The target is a toxin of the PemK/MazF family, from the type II toxin-antitoxin systems of bacteria, here from an alphaproteobacterium; the sequence below may be one domain of a longer protein. Toxins of this family typically cut RNA, and a partner antitoxin holds them in check. The binder is a nanobody, a single antibody domain that meets its target mainly through three loops, CDR1, CDR2 and CDR3. All structures and all effects on binding described here come from computer prediction; none has been measured at the bench.

Target sequence: MPTFEVGQIVSVPFPYVEVTTTRRRPALVVSQGLGDNNALVWVLMITSSDNRAWPGDVIIPEKSAVTGLRSSSVVRTAKIATVEASAVRAIGKLEPDTMTTVRDALRTALWL

Starting nanobody sequence: EVQLVESGGGLVQAGGSLRLSCVASGIVYAIDMIAWYRQPPGNERDWVATIWTGPPNYADSVKGRFTVSRDNAKNTLYLQMNSLEPEDTATYYCWDVEDDIWGQGTLVTVSS

The predicted pose of the binder on its target:
Amino acid sequence: MPTFEVGQIVSVPFPYVEVTTTRRRPALVVSQGLGDNNALVWVLMITSSDNRAWPGDVIIPEKSAVTGLRSSSVVRTAKIATVEASAVRAIGKLEPDTMTTVRDALRTALWL
Amino acid sequence: EVQLVESGGGLVQAGGSLRLSCVASGIVYAIDMIAWYRQPPGNERDWVATIWTGPPNYADSVKGRFTVSRDNAKNTLYLQMNSLEPEDTATYYCWDVEDDIWGQGTLVTVSS
Repeated sequence: MPTFEVGQIVSVPFPYVEVTTTRRRPALVVSQGLGDNNALVWVLMITSSDNRAWPGDVIIPEKSAVTGLRSSSVVRTAKIATVEASAVRAIGKLEPDTMTTVRDALRTALWL
Repeated sequence: EVQLVESGGGLVQAGGSLRLSCVASGIVYAIDMIAWYRQPPGNERDWVATIWTGPPNYADSVKGRFTVSRDNAKNTLYLQMNSLEPEDTATYYCWDVEDDIWGQGTLVTVSS
């Protein structure tokens, strides 16, 4: 079974409408395994900071720029998705301070 | 369509250094998200490092020893591996995260 943990940045299949072509997008893991046999996981979508800001967006701070990549990304806390745990693949891990900000935003959104 | 070819693997003594290359060709050099993975003999592929829109991300086991970089003029990504340990022995793959395309891999053997 693939191993993942809360705070991990993962690649997921595009979770919306696109039926005939599968692309992968970055997302943040915010739950343990869920459902029958822990087959599901909740993620928050990650997008470019160049897009219009939404309430609840959490900026992922830059420490070093990689030449040719966009300067920053956001965790869009309003875009939660359920994905198959077996379909996630690791691409990184969110810094603890940023993860705390995300956790606080989720607590607010979920009335916790 | 992107095609990825890894090179630079070989036999190296523990404590040594090696630089792997991943040459991208095809439709788009979309190095917004490309990752290095490795597969130790008899094991599953493990995440190593990612170049993406935020800071480069590294697995805990390689932080401080490995560095990712790129040369846009050559459509080439690099993985600089220093202070190599026998546990770093693996086939190393590059992965275009968005297009879900893998290279064929390059073998690194670290002898004690």

Both chains are numbered sequentially from their first residue, so the nanobody numbers do not follow an antibody numbering scheme. The site on the toxin combines strands and loops. The strands supply Ser11, Arg24, Pro26 and the run from Arg89 to Lys93; the loops supply Thr22, Arg23, Glu62 and the stretch from Ala65 to Ser71. Arginines give much of this surface a positive charge, while Pro26, Val66, Leu69 and Ile91 offer greasy patches between them. Each trial below changes one or more nanobody residues in the current lead, which at first is the starting design.

Trial 1 makes the mutation M33Q, in CDR1. It brings a predicted loss, so Met33 stays. The mutation trades a flexible, nonpolar side chain for a polar one of similar length. Neither the starting design nor the variant has a predicted placement on the toxin that can be trusted, so there are no contacts to compare and the loss goes unexplained.

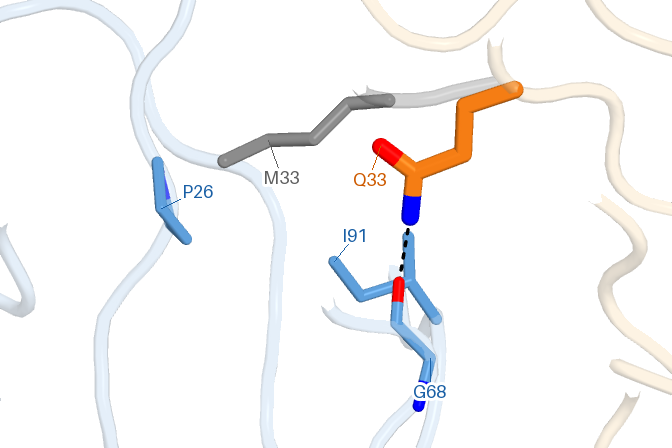
Close-up of M33Q near target residues Pro26, Gly68 and Ile91, with the old side chain in gray, the new one in orange and the target's residues in blue. Only one of the repeated predictions is pictured each time, with dashes for its possible hydrogen bonds; the text follows the consensus of the predictions, so the two can differ.

Trial 2 combines T53Y and N57Y in CDR2 with D100W in CDR3. The trio gives a predicted loss and is dropped. Three large aromatic rings replace two small polar side chains and one acid. Again the placement is unreliable before and after, so the contacts cannot say which of the three does the harm.

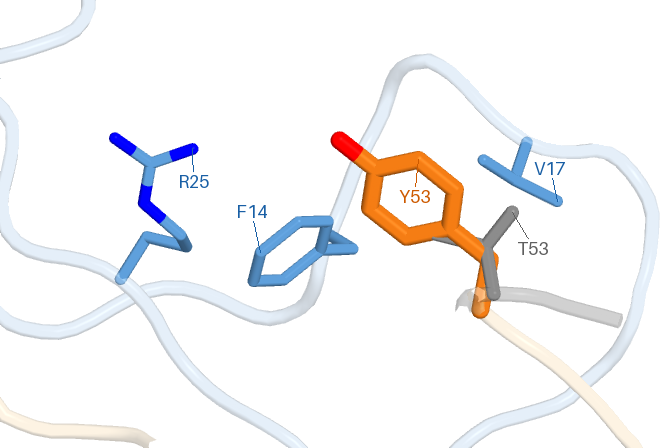
Close-up of T53Y near target residues Phe14, Val17 and Arg25, with the old binder laid onto the new pose.

Trial 3 returns to position 53 with T53D, a single mutation in CDR2. No predicted change in binding follows, and the current lead keeps Thr53. The variant does have a readable pose: Asp53 lies against the toxin's Arg70, and its side chain hydrogen-bonds to the backbone of Ser71. An acid beside an arginine is sensible chemistry, but here it earns no predicted advantage, and the lead offers no reliable contacts for comparison.

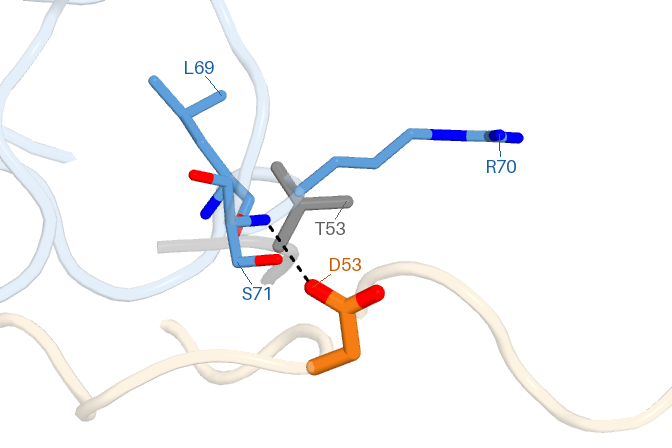
Close-up of T53D near target residues Leu69, Arg70 and Ser71, with the old binder laid onto the new pose.

Trial 4 joins G54S in CDR2 to V97P and E98D in CDR3. Together they produce a predicted loss, and none is kept. The set adds a small polar side chain, puts a rigid proline into CDR3 and shortens an acid by one carbon. With no dependable pose on either side of the comparison, the loss cannot be assigned to any one of them.

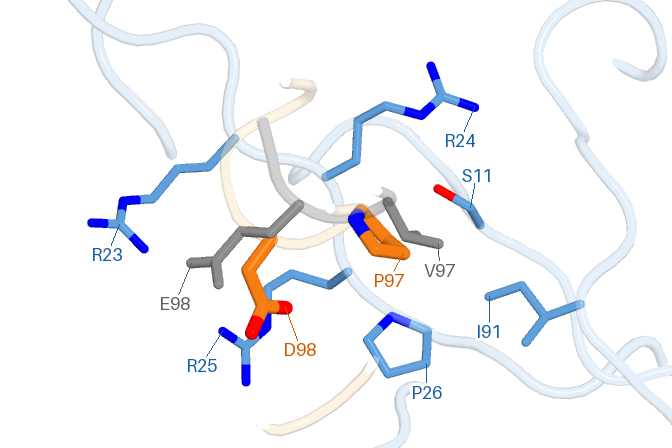
Close-up of V97P and E98D near target residues Ser11, Arg23, Arg24, Arg25, Pro26 and Ile91.

Trial 5 makes D99N, in CDR3. This is a predicted gain, and Asn99 joins the current lead. The mutation removes a negative charge while keeping nearly the same size and shape. Asn99 now hydrogen-bonds to the toxin's Arg23. Because the earlier contacts of Asp99 are unknown, and an acid could also suit an arginine, the contacts do not show why asparagine does better.

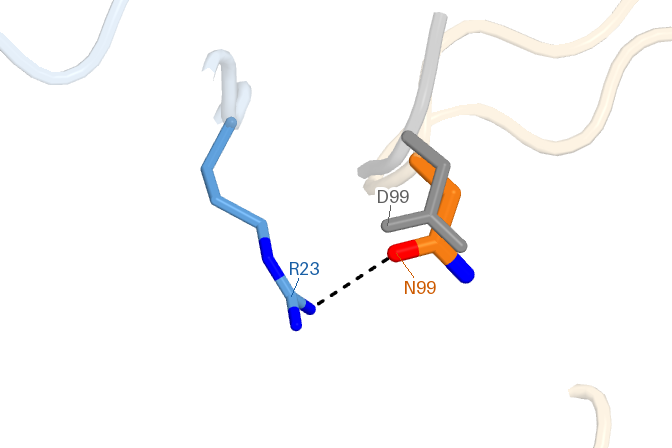
Close-up of D99N near target residue Arg23.

Trial 6 makes T50Y, at the start of CDR2. The outcome is a large predicted loss, and Thr50 remains. In the current lead Thr50 rests against the toxin's Ile91, and its side chain hydrogen-bonds to that residue's backbone. With Tyr50 no reliable placement survives. A likely reason is size: the bulky ring probably does not fit where a small side chain sits close to the strand.

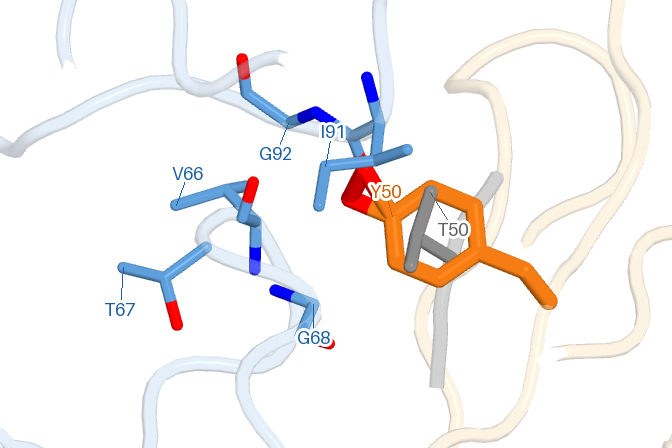
Close-up of T50Y near target residues Val66, Thr67, Gly68, Ile91 and Gly92.

Trial 7 makes P55T, in CDR2. It yields a predicted gain, so the current lead now carries Thr55 as well as Asn99. Position 55 itself has only marginal contact with the toxin: Pro55 grazes Pro61, Glu62 and Lys63, and Thr55 grazes Glu62, Lys63 and Ser64. The clearer difference lies nearby, where the nanobody's Trp52 now also rests on Ile46 and Ser73. Perhaps losing the rigid proline lets the loop settle better, though the contacts alone do not prove it.

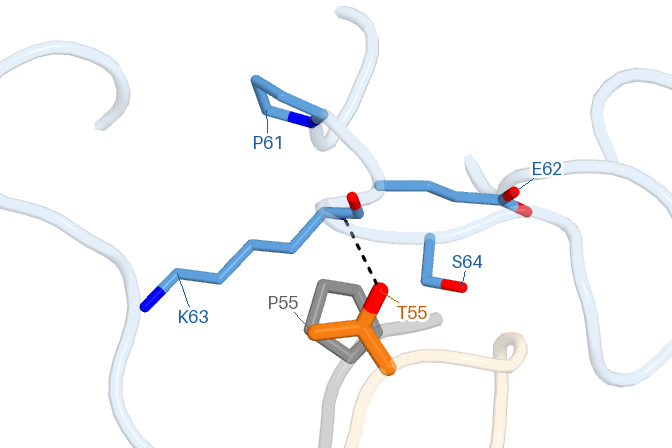
Close-up of P55T near target residues Pro61, Glu62, Lys63 and Ser64.

Trial 8 combines M33I in CDR1, G54D in CDR2 and E98D in CDR3. A large predicted loss follows, and all three are discarded. Met33 touches Pro26 and Ile91, while Ile33 keeps only Ile91. Asp54 actually gains bonds, one from its backbone to Ser64 and one to Thr67, where Gly54 made only slight contact. At position 98, Glu98 has a salt bridge with Arg25 and a backbone-to-backbone hydrogen bond with Arg24; Asp98 has neither and only skims Arg23 and Arg24. Trp52 also loses its contact with Ile60. The missing salt bridge may contribute, but the trial cannot separate the three mutations.

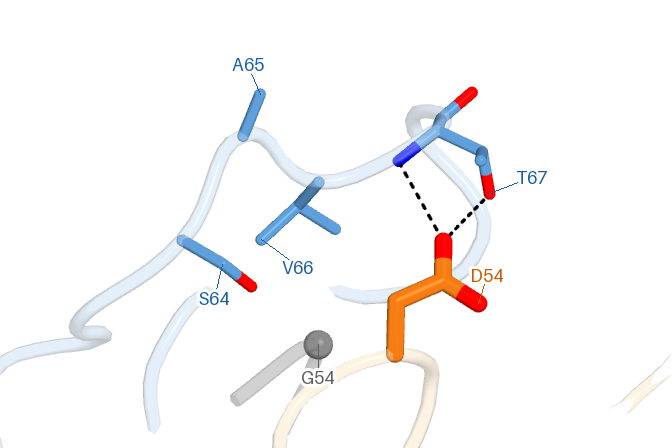
Close-up of G54D near target residues Ser64, Ala65, Val66 and Thr67.

Trial 9 makes T53N, in CDR2. Predicted binding stays level, and Thr53 is retained. Thr53 has only light contact with Glu62, Arg70 and Ser73, whereas Asn53 settles against Ser71. Meanwhile Trp52 gives up its contact with Ile60. The new contact and the lost one may roughly cancel.

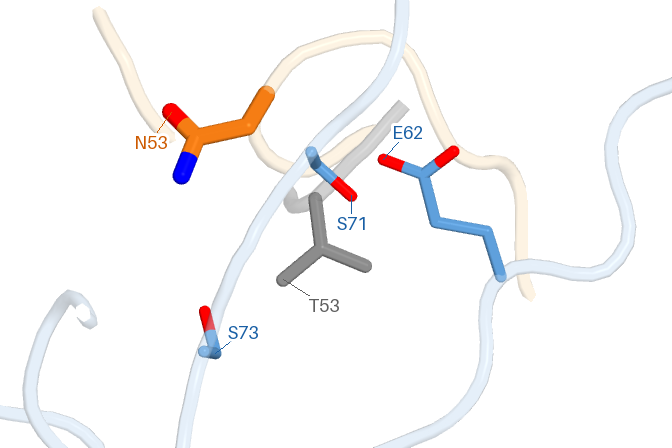
Close-up of T53N near target residues Glu62, Ser71 and Ser73.

Trial 10 makes P56T, also in CDR2. There is no predicted change, and Pro56 stays in the current lead. Pro56 has no lasting contact with the toxin, and Thr56 manages only a light one with Val66. A position this far from the action probably has little influence on binding.

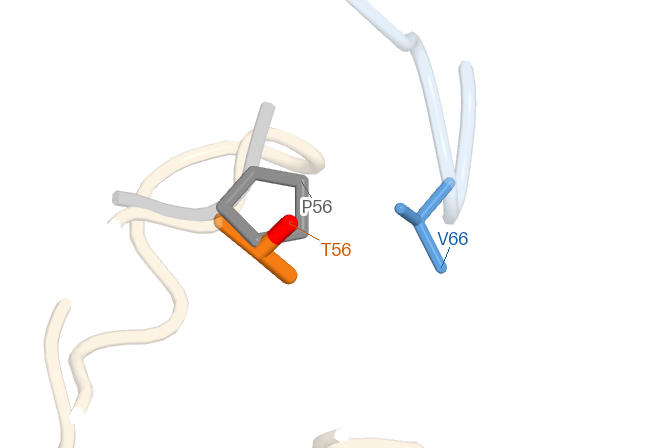
Close-up of P56T near target residue Val66.

Trial 11 makes D100K, in CDR3. The model returns a large predicted loss, and Asp100 is kept. In the current lead Asp100 lies against the toxin's Arg24; with Lys100 the reliable placement disappears. The likely reason is charge: lysine puts a positive group where the toxin is already positive, so attraction gives way to repulsion.

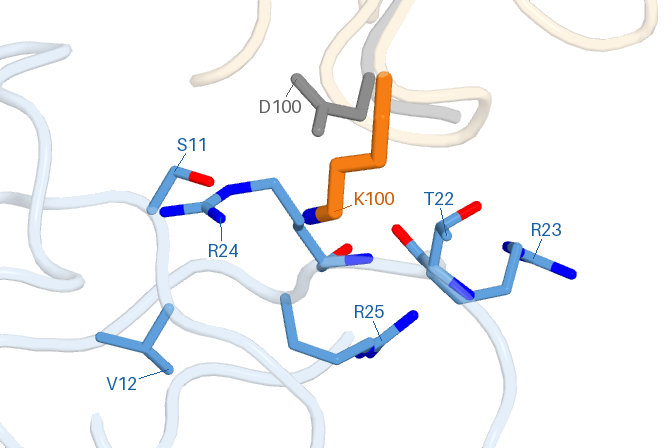
Close-up of D100K near target residues Ser11, Val12, Thr22, Arg23, Arg24 and Arg25, with the variant laid onto the earlier design's pose.

Trial 12 makes W52E, in CDR2. It costs a great deal, a large predicted loss, and Trp52 stays. Trp52 covers Ile9, Ile46, Ile60 and Ser73 on the toxin, a largely greasy patch. Glu52 leaves no dependable pose. A charged side chain is probably a poor substitute for a broad aromatic one against those isoleucines.

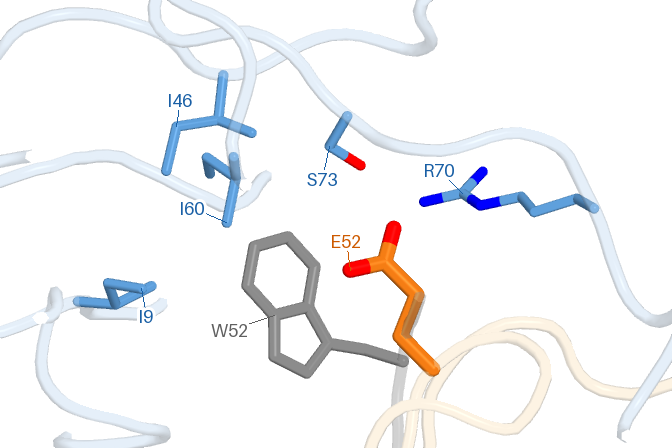
Close-up of W52E near target residues Ile9, Ile46, Ile60, Arg70 and Ser73, with the variant laid onto the earlier design's pose.

Trial 13 combines M33I in CDR1 with W52G and T53G in CDR2. The trio gives a predicted gain, and all three mutations enter the current lead. The nanobody shifts on the toxin, and its contacts are redrawn. Ile33 leaves Pro26 and Ile91 for Leu69 and Arg70. The broad contacts of Trp52 vanish, but Gly52 forms a backbone-to-backbone hydrogen bond with Gly68, and Gly53 forms another with Leu69. Trp102, just past CDR3, now rests on Arg89. Having no side chains, the two glycines may let the loop come close enough for this backbone pairing. How much each mutation contributes is not resolved.

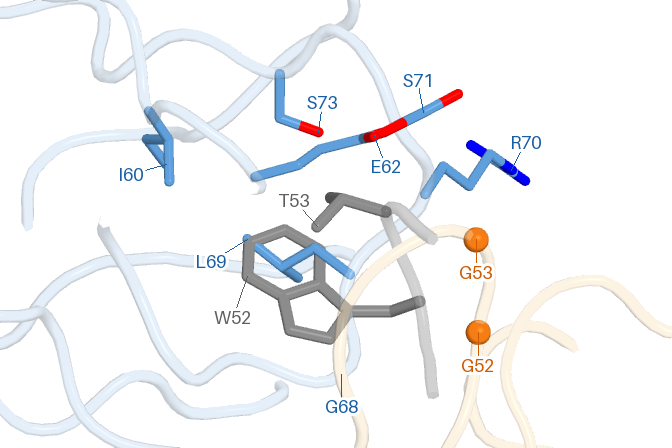
Close-up of W52G and T53G near target residues Ile60, Glu62, Gly68, Leu69, Arg70, Ser71 and Ser73.

Trial 14 makes G53L, in CDR2. This is a predicted loss, and Gly53 is kept. Leu53 does find nonpolar contact with Leu69 and Arg70, but the backbone hydrogen bond between Gly53 and Leu69 is gone. Leucine's bulk probably holds the two backbones apart, and the added contact does not make up for it.

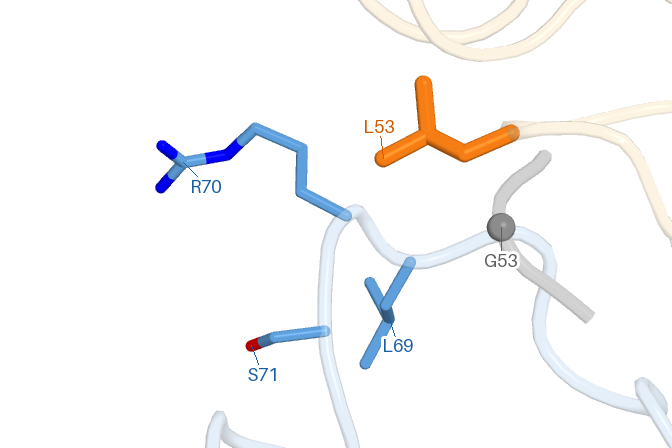
Close-up of G53L near target residues Leu69, Arg70 and Ser71.

Trial 15 makes D100S, in CDR3. The mutation leads to a predicted loss, so Asp100 remains. Asp100 touches Arg24 and forms a salt bridge with Arg89. Ser100 keeps the first contact but, having no charge, cannot keep the second. The lost salt bridge is the likely reason.

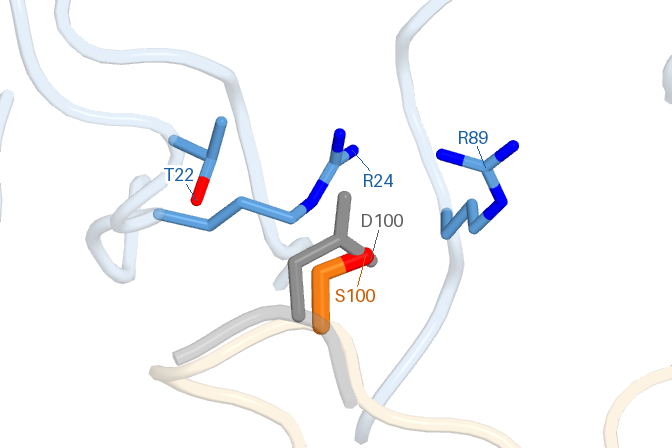
Close-up of D100S near target residues Thr22, Arg24 and Arg89.

Trial 16 makes G52L, in CDR2. The result is again a predicted loss, and Gly52 stays. Leu52 reaches Ile9 and Pro26, and Ile33 gains contact with Pro26, but the nanobody shifts to achieve this. The backbone bond from Gly52 to Gly68 is lost, along with the salt bridge between Asp32 and Arg70 and the contact of Trp102 with Arg89. The extra greasy contact seems not to repay those losses.

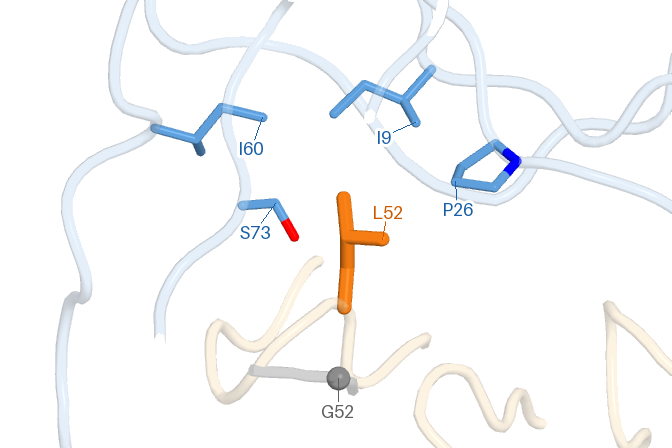
Close-up of G52L near target residues Ile9, Pro26, Ile60 and Ser73, with the old binder laid onto the new pose.

Trial 17 makes I51N, in CDR2. It gives a predicted loss, and Ile51 is retained. The residue hardly meets the toxin in either form: Ile51 brushes Gly68, and Asn51 brushes Ala65. Contacts this slight do not explain the result.

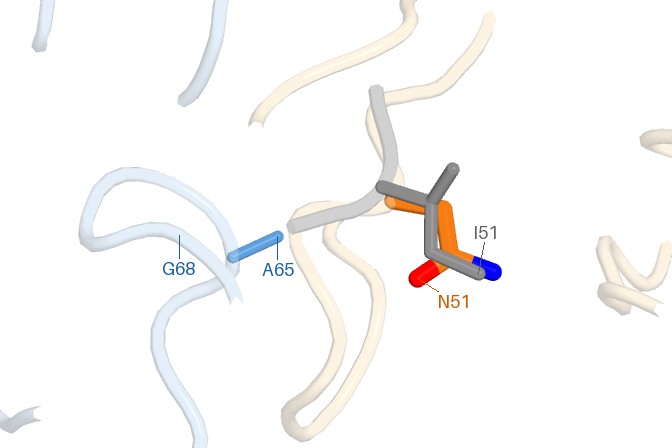
Close-up of I51N near target residues Ala65 and Gly68.

Trial 18 combines G53E and T55Y in CDR2 with D100R in CDR3. A large predicted loss results, and the current lead stands. In that lead, Gly53 and Thr55 form backbone-to-backbone hydrogen bonds with Leu69 and Thr67, and Asp100 has its contact with Arg24 and salt bridge with Arg89. The variant has no trustworthy pose. Reversing the charge at position 100 is a plausible cause, given the arginines there, but the other two mutations cannot be cleared.

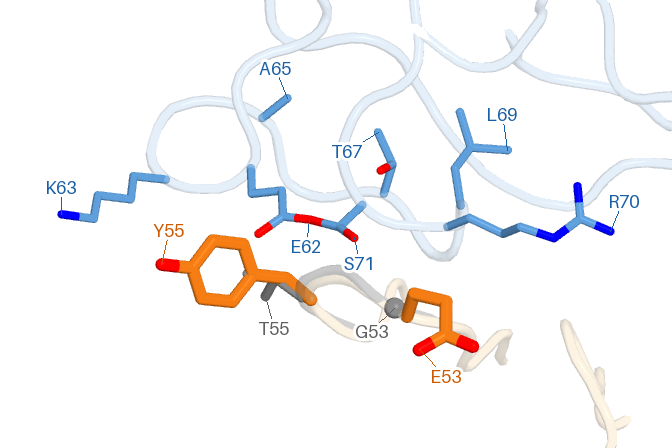
Close-up of G53E and T55Y near target residues Glu62, Lys63, Ala65, Thr67, Leu69, Arg70 and Ser71, with the variant laid onto the earlier design's pose.

The overall best is the design from trial 13, which carries M33I, W52G, T53G, P55T and D99N. It shows a large predicted gain over the starting design, and its modelled interface is held with moderate confidence.

Best design sequence: EVQLVESGGGLVQAGGSLRLSCVASGIVYAIDIIAWYRQPPGNERDWVATIGGGTPNYADSVKGRFTVSRDNAKNTLYLQMNSLEPEDTATYYCWDVENDIWGQGTLVTVSS

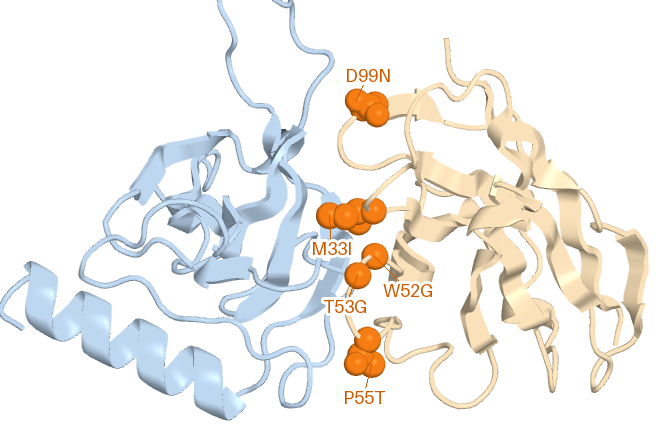
The whole final complex, with the target in pale blue, the binder in pale orange and the side chains that differ from the start as orange spheres.

What this target wants, as far as the predictions go, is a nanobody that answers its arginines with acids and polar groups and lets CDR2 lie close along the loop from Thr67 to Leu69. The clearest case is position 100. Aspartate is favored there, touching Arg24 and pairing with Arg89; serine gives a loss, lysine a large one, and arginine and tryptophan appear only in groups that lose. Next to it, asparagine is favored over aspartate at position 99, where it bonds to Arg23. Glu98 pairs with Arg70 in the best design, and shortening it to aspartate occurs only in losing groups, so keeping glutamate is the cautious choice. Asp32 also pairs with Arg70, though no trial changes it.

In CDR2 the predictions favor small residues. Thr50 fits against Ile91, and tyrosine there is a large loss. In the pose of the best design, glycine at 52 and 53 allows backbone bonds to Gly68 and Leu69, and leucine at either position is a loss. That preference belongs to this pose: in the earlier one, Trp52 covers a greasy patch, and aspartate or asparagine at 53 makes no predicted difference. Gly54 also bonds through its backbone to Leu69, and its replacements by serine and aspartate occur only in losing groups. Threonine is favored over proline at 55, position 56 looks tolerant of the one change tried, and Ile51 is best left alone even though its contacts do not say why.

Greasy and aromatic side chains still have a place around the edges. Trp47, Trp95 and Val97 rest on Ile91, and Trp95 and Trp102 also cover Arg89; the tryptophans are never varied, so their worth is inferred from contact alone. At position 33, glutamine is a loss in the starting design, while isoleucine appears in one group that loses and one that gains, which leaves its own effect open. The things to avoid are positive charge at position 100, a bulky ring at position 50, and side chains at 52 or 53 that trade close backbone pairing for a little extra greasy contact.